Tuning a minibinder against a probable glycine cleavage system H protein

The starting design is a helical minibinder of 65 residues that lays its first two helices against the target, a probable glycine cleavage system H protein. All structures and binding effects here are computed, so treat them as plausible guesses rather than measurements.

Target sequence: MSFDVPDDRGYMESHEWASDEGGTARVGISDFAQDELGDIVFVEFPDEGAEIAHDEQLGVVESIKAVSDLYSPVSGTVTATNDELLDAPELLNDDPYGEGWLVEVDLADESGLDELLSADEYRDQIE

Starting design: PEELAERVLELIRRARGRSREARERARAVHRLYLRFREDGGEPERERVVEEAIEEVARFIEREAQ

Predicted structure:
Amino acid sequence: MSFDVPDDRGYMESHEWASDEGGTARVGISDFAQDELGDIVFVEFPDEGAEIAHDEQLGVVESIKAVSDLYSPVSGTVTATNDELLDAPELLNDDPYGEGWLVEVDLADESGLDELLSADEYRDQIE
Amino acid sequence: PEELAERVLELIRRARGRSREARERARAVHRLYLRFREDGGEPERERVVEEAIEEVARFIEREAQ
């Protein structure tokens, strides 16, 4: 009974991930986070063009049993949002590392990705 | 408590594809439900959630006409 934790991205202690997409980063929540939350019913994220900073509140995710703030793993400008989540928030439950992405961010400082938890470090935290 | 959660879920699903106000009102009902859970299922809070569900359901019905 273990959660999926891909090795190709970095993680926050608060369970967000960032995947480097060549100068931009895709941001989402981990398999552990979606399991802890349960059925997700609402998600809120910033508009395209918004500037966000590492560890700044990015948005909100709400499940039937909990509300959780989302924090940004990276600093930069939001260049895309996953608007499918507005009508199908269950994508966060079903495919948290793929179709369940939240935003893409044009990175202000690419070195900040190296400061995130590795998959192994994150896996140790959620045991 | 599980029955109340299902009613809240149904309301949320009904609000999808409706106006922004309908969705926001359903979200507010969800927040009341969470408070009810946090307070250990207090009957007075349960009644507040039930009334809110009915009010938002009526709002959605009026909008659909």

Residues belong to the binder unless marked as the target's. On helix 1, V8, L9 and I12 cover a hydrophobic patch made of target V41, F42 and I64. On helix 2, H30 sits on the same patch, while R27 pairs with target E44 and E62, and R31 with target E62. Each mutant is built from the working design, the best so far, and compared with it.

Is binding impaired by R to I at position 16, A to I at position 28 and R to L at position 37?

Prediction: Not at all; it is enhanced, and this mutant becomes the working design. On helix 1, I16 gives up a hydrogen bond to the backbone of target V41 but lies against target D87 and P89. On helix 2, R23 now engages target F42, L86 and D87, I28 makes no lasting contact, and L37 only grazes target K65. No single substitution can take the credit.

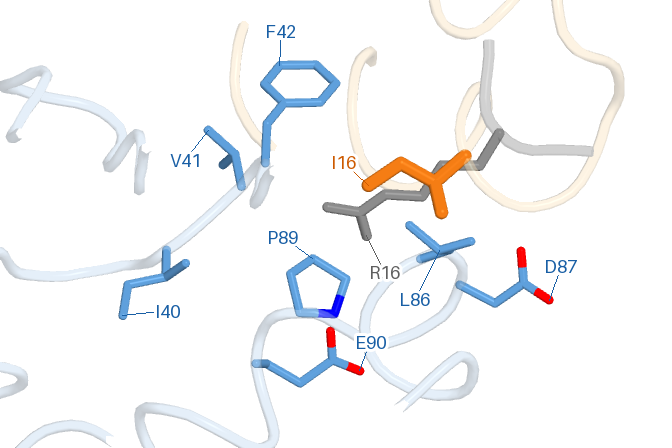
R to I at position 16 near target V41, D87 and P89, with the old side chain gray, the new one orange and target residues blue. These views use one predicted model apiece and draw its polar contacts as dashes; a bond that most other predictions lack is treated as absent in the text.

In which direction do R to F at position 13 and R to F at position 23 shift affinity?

Prediction: Downward; affinity likely drops sharply. R13 on helix 1 normally pairs with target E90, and R23 with target D87. Phenylalanine can form neither salt bridge, and the mutant cannot be placed reliably on the target.

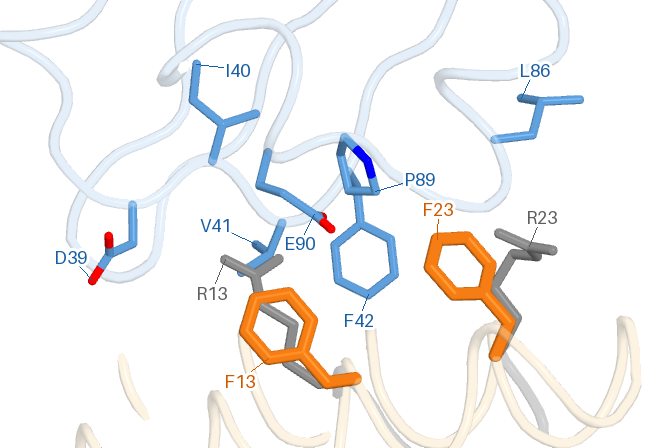
R to F at positions 13 and 23, overlaid on the working design's pose near target F42, L86 and E90.

Does the mutant with R to H at position 23 outperform the working design?

Prediction: No, it underperforms badly. R23 lies on target F42, hydrogen bonds to the backbone of target L86 and pairs with target D87. Histidine, shorter and mostly neutral, probably cannot span these partners, and no dependable binding arrangement emerges.

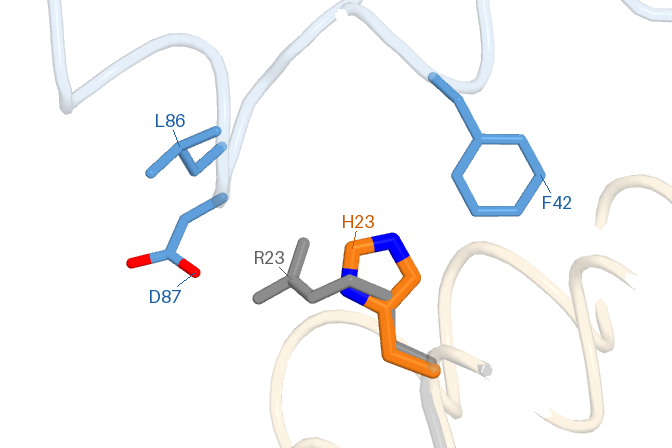
R to H at position 23, beside target F42, L86 and D87.

With L to Y at position 9 and R to T at position 13, does the mutant bind less or more avidly?

Prediction: Less avidly. Y9 keeps leucine's contact with target D39 and adds target V41, but T13 loses the salt bridge to target E90, and Y33 leaves target I64. The losses seem to outweigh the added packing.

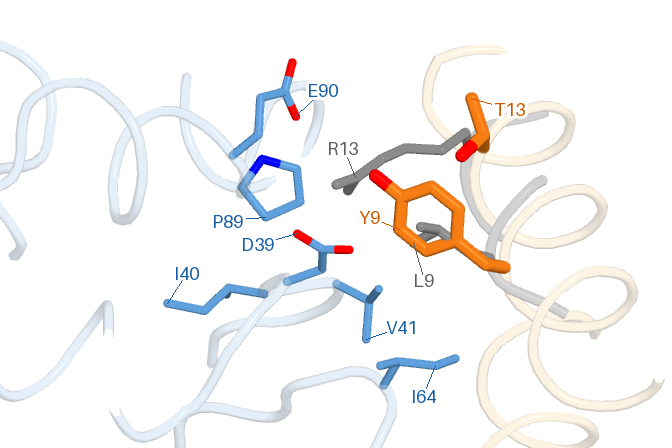
L to Y at position 9 and R to T at position 13, near target D39, V41, I64 and E90.

Is binding impaired by H to N at position 30?

Prediction: No, it is enhanced, and N30 is carried forward. Asparagine sheds histidine's packing on the hydrophobic patch and its bond to the backbone of target I64, yet keeps hydrogen bonds to target E62 and the backbone of target S63. A compact polar side chain may fit this strand more comfortably.

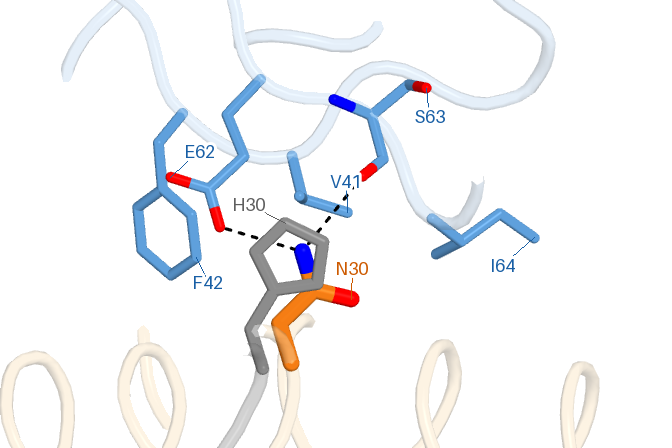
H to N at position 30, among target V41, F42, E62, S63 and I64.

Which way does affinity move with E to R at position 10 and R to L at position 45?

Prediction: Upward; affinity likely rises, and both substitutions stay. Position 10 on helix 1 and position 45 on helix 3 make no lasting target contact before or after. R23 regains packing on target F42 that lapsed when N30 came in, but no direct contact explains the gain.

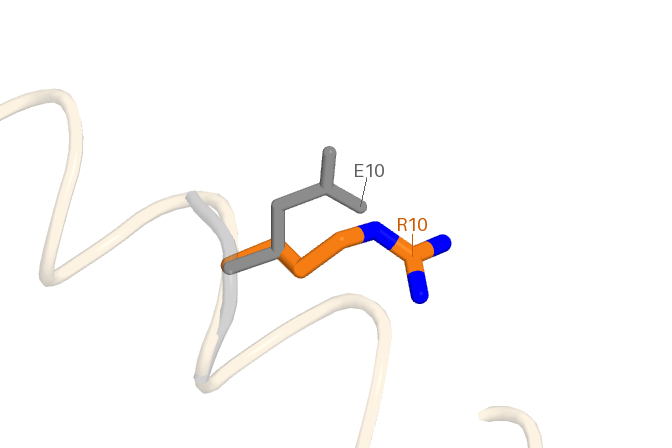
E to R at position 10, with no target residue near enough to draw.

Does the mutant with N to L at position 30 and L to Y at position 34 outperform the working design?

Prediction: No, it underperforms. L30 rests on target F42 and I64 but cannot make asparagine's hydrogen bonds. One turn along helix 2, Y34 trades packing on target I64 and K65 for target V67, and bonds to the backbone of target S63 and A66. Losing the polar group at position 30 may be the cost, though the substitutions are not tested separately.

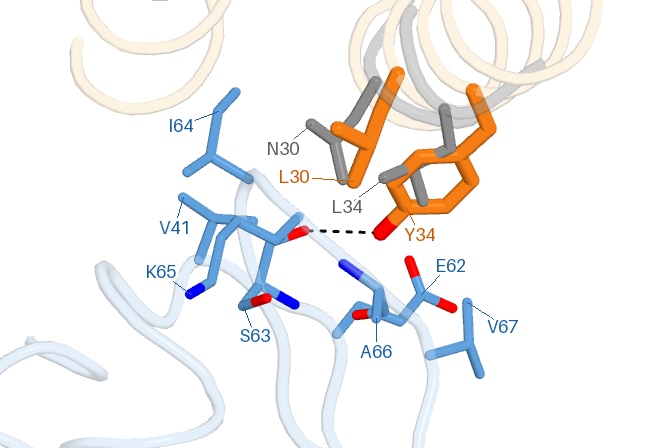
N to L at position 30 and L to Y at position 34, along target E62 to V67.

Do L to I at position 9 and R to Q at position 27 make the design bind less or more avidly?

Prediction: Less avidly. I9 touches target D39 and I64, as leucine does. Q27 stays on target F42, but the salt bridges to target E44 and E62 give way to a hydrogen bond to the latter. The missing charge is the likelier cause.

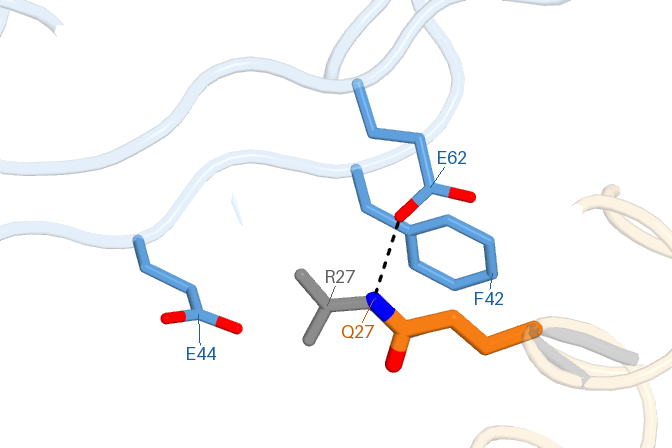
R to Q at position 27, beside target F42, E44 and E62.

Is binding impaired by L to M at position 37?

Prediction: Yes, it is impaired. L37 only brushes target I64, and M37 holds no steady contact. The effect may be indirect, since R23 slips off target F42 and N30 loses its hydrogen bond to target E62.

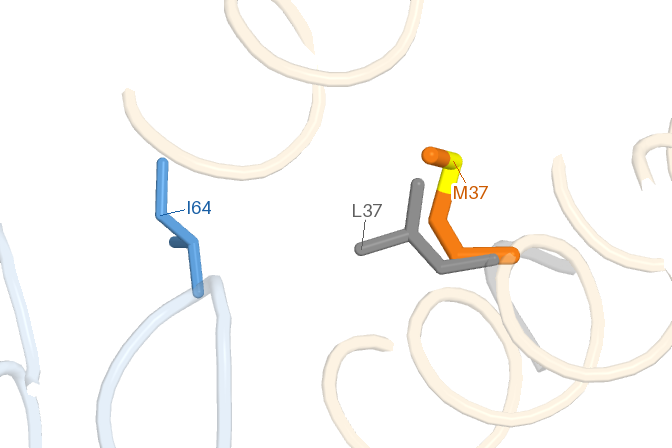
L to M at position 37, near target I64.

In which direction do I to V at position 12 and R to L at position 23 shift affinity?

Prediction: Downward; affinity likely falls a long way. The smaller V12 keeps target V41 but no longer reaches target F42. L23 still lies on that ring but cannot pair with target D87, and R27 lets go of target E44. Both lost packing and lost charge pairing may contribute.

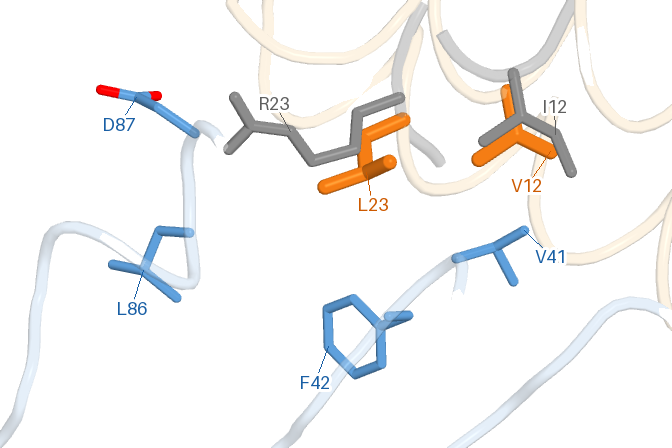
I to V at position 12 and R to L at position 23, near target V41, F42 and D87.

Does the mutant with R to I at position 23 outperform the working design?

Prediction: No, it underperforms by a wide margin. Isoleucine preserves the contact with target F42 and loses the salt bridge to target D87. Hydrophobic packing alone apparently cannot replace arginine's reach and polar tip.

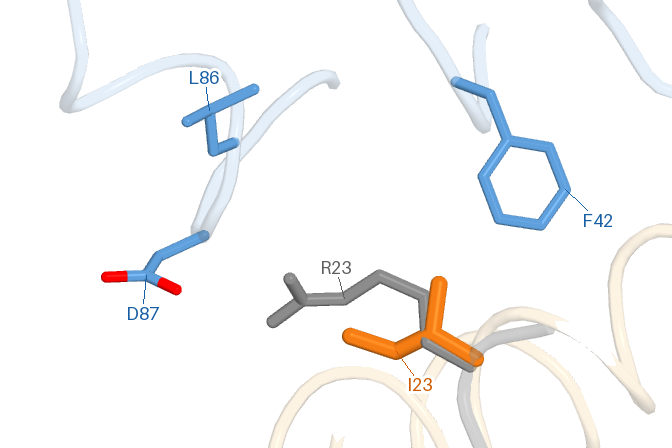
R to I at position 23, beside target F42, L86 and D87.

With A to D at position 5 and Y to F at position 33, does the mutant bind less or more avidly?

Prediction: More avidly, and it becomes the working design. Position 5 on helix 1 gains a charge and position 33 on helix 2 loses a hydroxyl. Both merely skim target I64 before and after, so the contacts leave this gain unexplained.

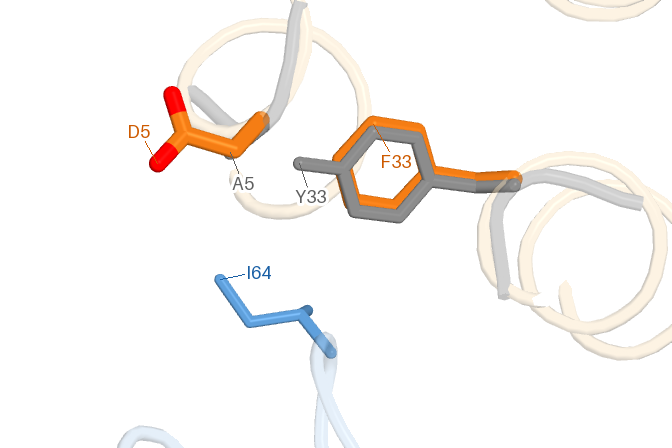
A to D at position 5 and Y to F at position 33, near target I64.

Is binding impaired by L to H at position 9 and R to N at position 27?

Prediction: Yes, severely. The mutant has no trustworthy placement on the target. Histidine brings polarity where L9 meets target D39 and I64, and asparagine lacks the length and charge with which R27 bridges target E44 and E62. Either could be responsible.

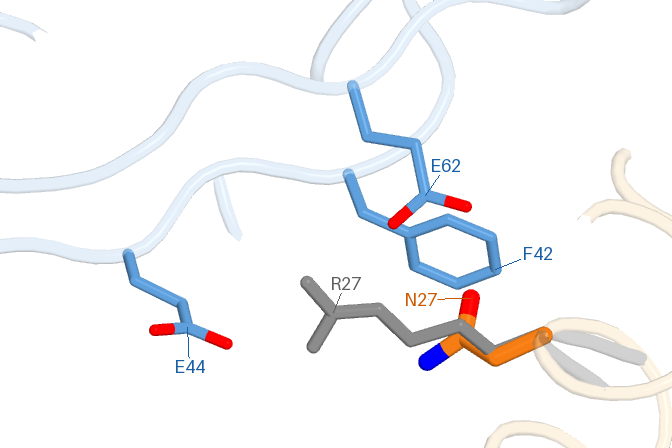
R to N at position 27, overlaid on the working design's pose near target F42, E44 and E62.

Which way does affinity move with G to R at position 17 and D to S at position 39 of the binder?

Prediction: Upward; affinity likely rises, and both substitutions are kept. Where glycine offers no contact, R17 reaches from helix 1 to pair with target E90 and hydrogen bond to the backbone of target D87. I16 also settles onto target F42. Position 39 on helix 2 stays out of contact, so R17 is the likelier contributor, though it is not tested alone.

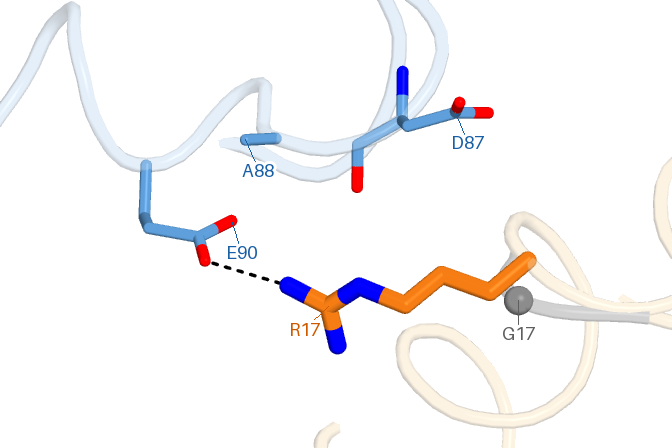
G to R at position 17, beside target D87, A88 and E90.

Does the mutant with R to H at position 13, R to H at position 23 and R to T at position 27 outperform the working design?

Prediction: No, it falls far short. These arginines pair with target E90, D87, E44 and E62. Shorter, largely neutral replacements presumably leave that acidic surface poorly matched, and no convincing complex forms in the model.

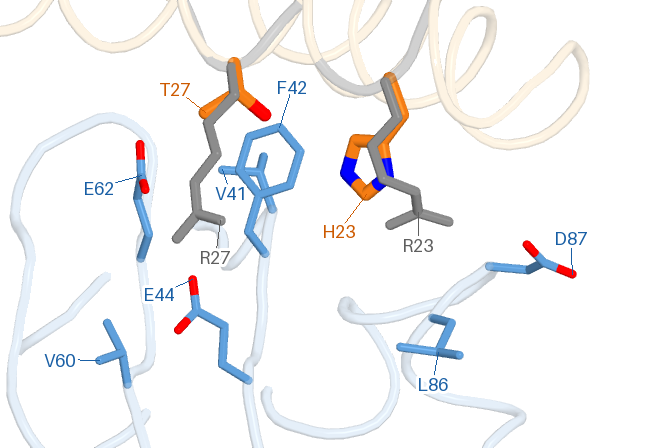
R to H at position 23 and R to T at position 27, overlaid on the working design's pose near target F42, E44, E62 and D87.

Do D to P at position 5, E to R at position 46 and E to L at position 63 make the design bind less or more avidly?

Prediction: About equally avidly, so the working design stands. P5 skims target I64 as D5 does, and positions 46 and 63 on helix 3 make no lasting target contact. R23 loses its salt bridge to target D87 without evident cost, suggesting that its value goes beyond that one pairing.

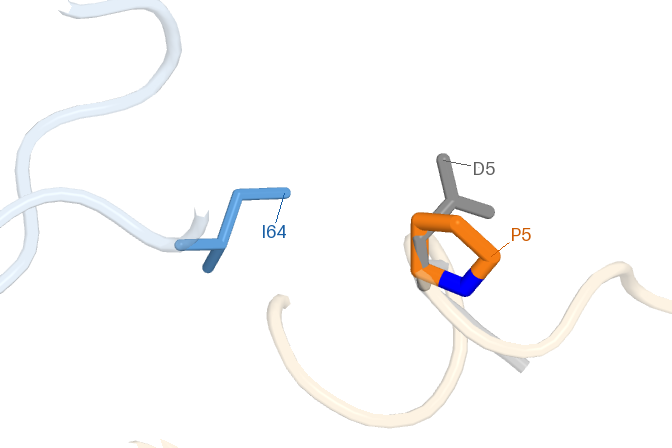
D to P at position 5, near target I64.

The best design overall is the one that adds R17 and S39 to the earlier D5, R10, I16, I28, N30, F33, L37 and L45. It is predicted to bind far better than the start, with a confidently modelled interface.

Final design: PEELDERVLRLIRRAIRRSREARERARIVNRLFLRFLESGGEPELERVVEEAIEEVARFIEREAQ

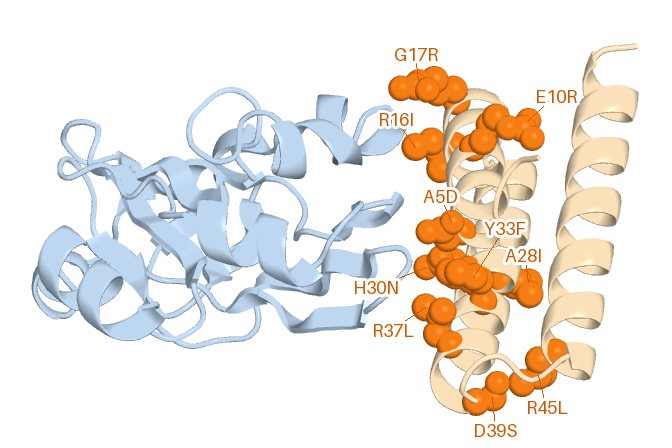
The final complex, with the target pale blue, the binder pale orange and side chains that differ from the start as orange spheres.

For this target, the predictions favor a hydrophobic center bordered by long, positive side chains. L9, I12, I16 and F33 cover target V41, F42, I64 and P89, while L34 and L37 rest against target K65. Around them, R13 and R17 meet target E90, R23 meets target D87, R27 meets target E44 and E62, and R31 shares target E62. Position 30 does best with a small polar side chain that hydrogen bonds to the target's strand.

The predictions argue most directly against replacing R23 with a shorter or hydrophobic residue, and they also disfavor methionine at position 37. Removing R13 or R27, replacing L9, shrinking I12 or making position 30 hydrophobic looks unfavorable too, though that evidence comes only from combined substitutions.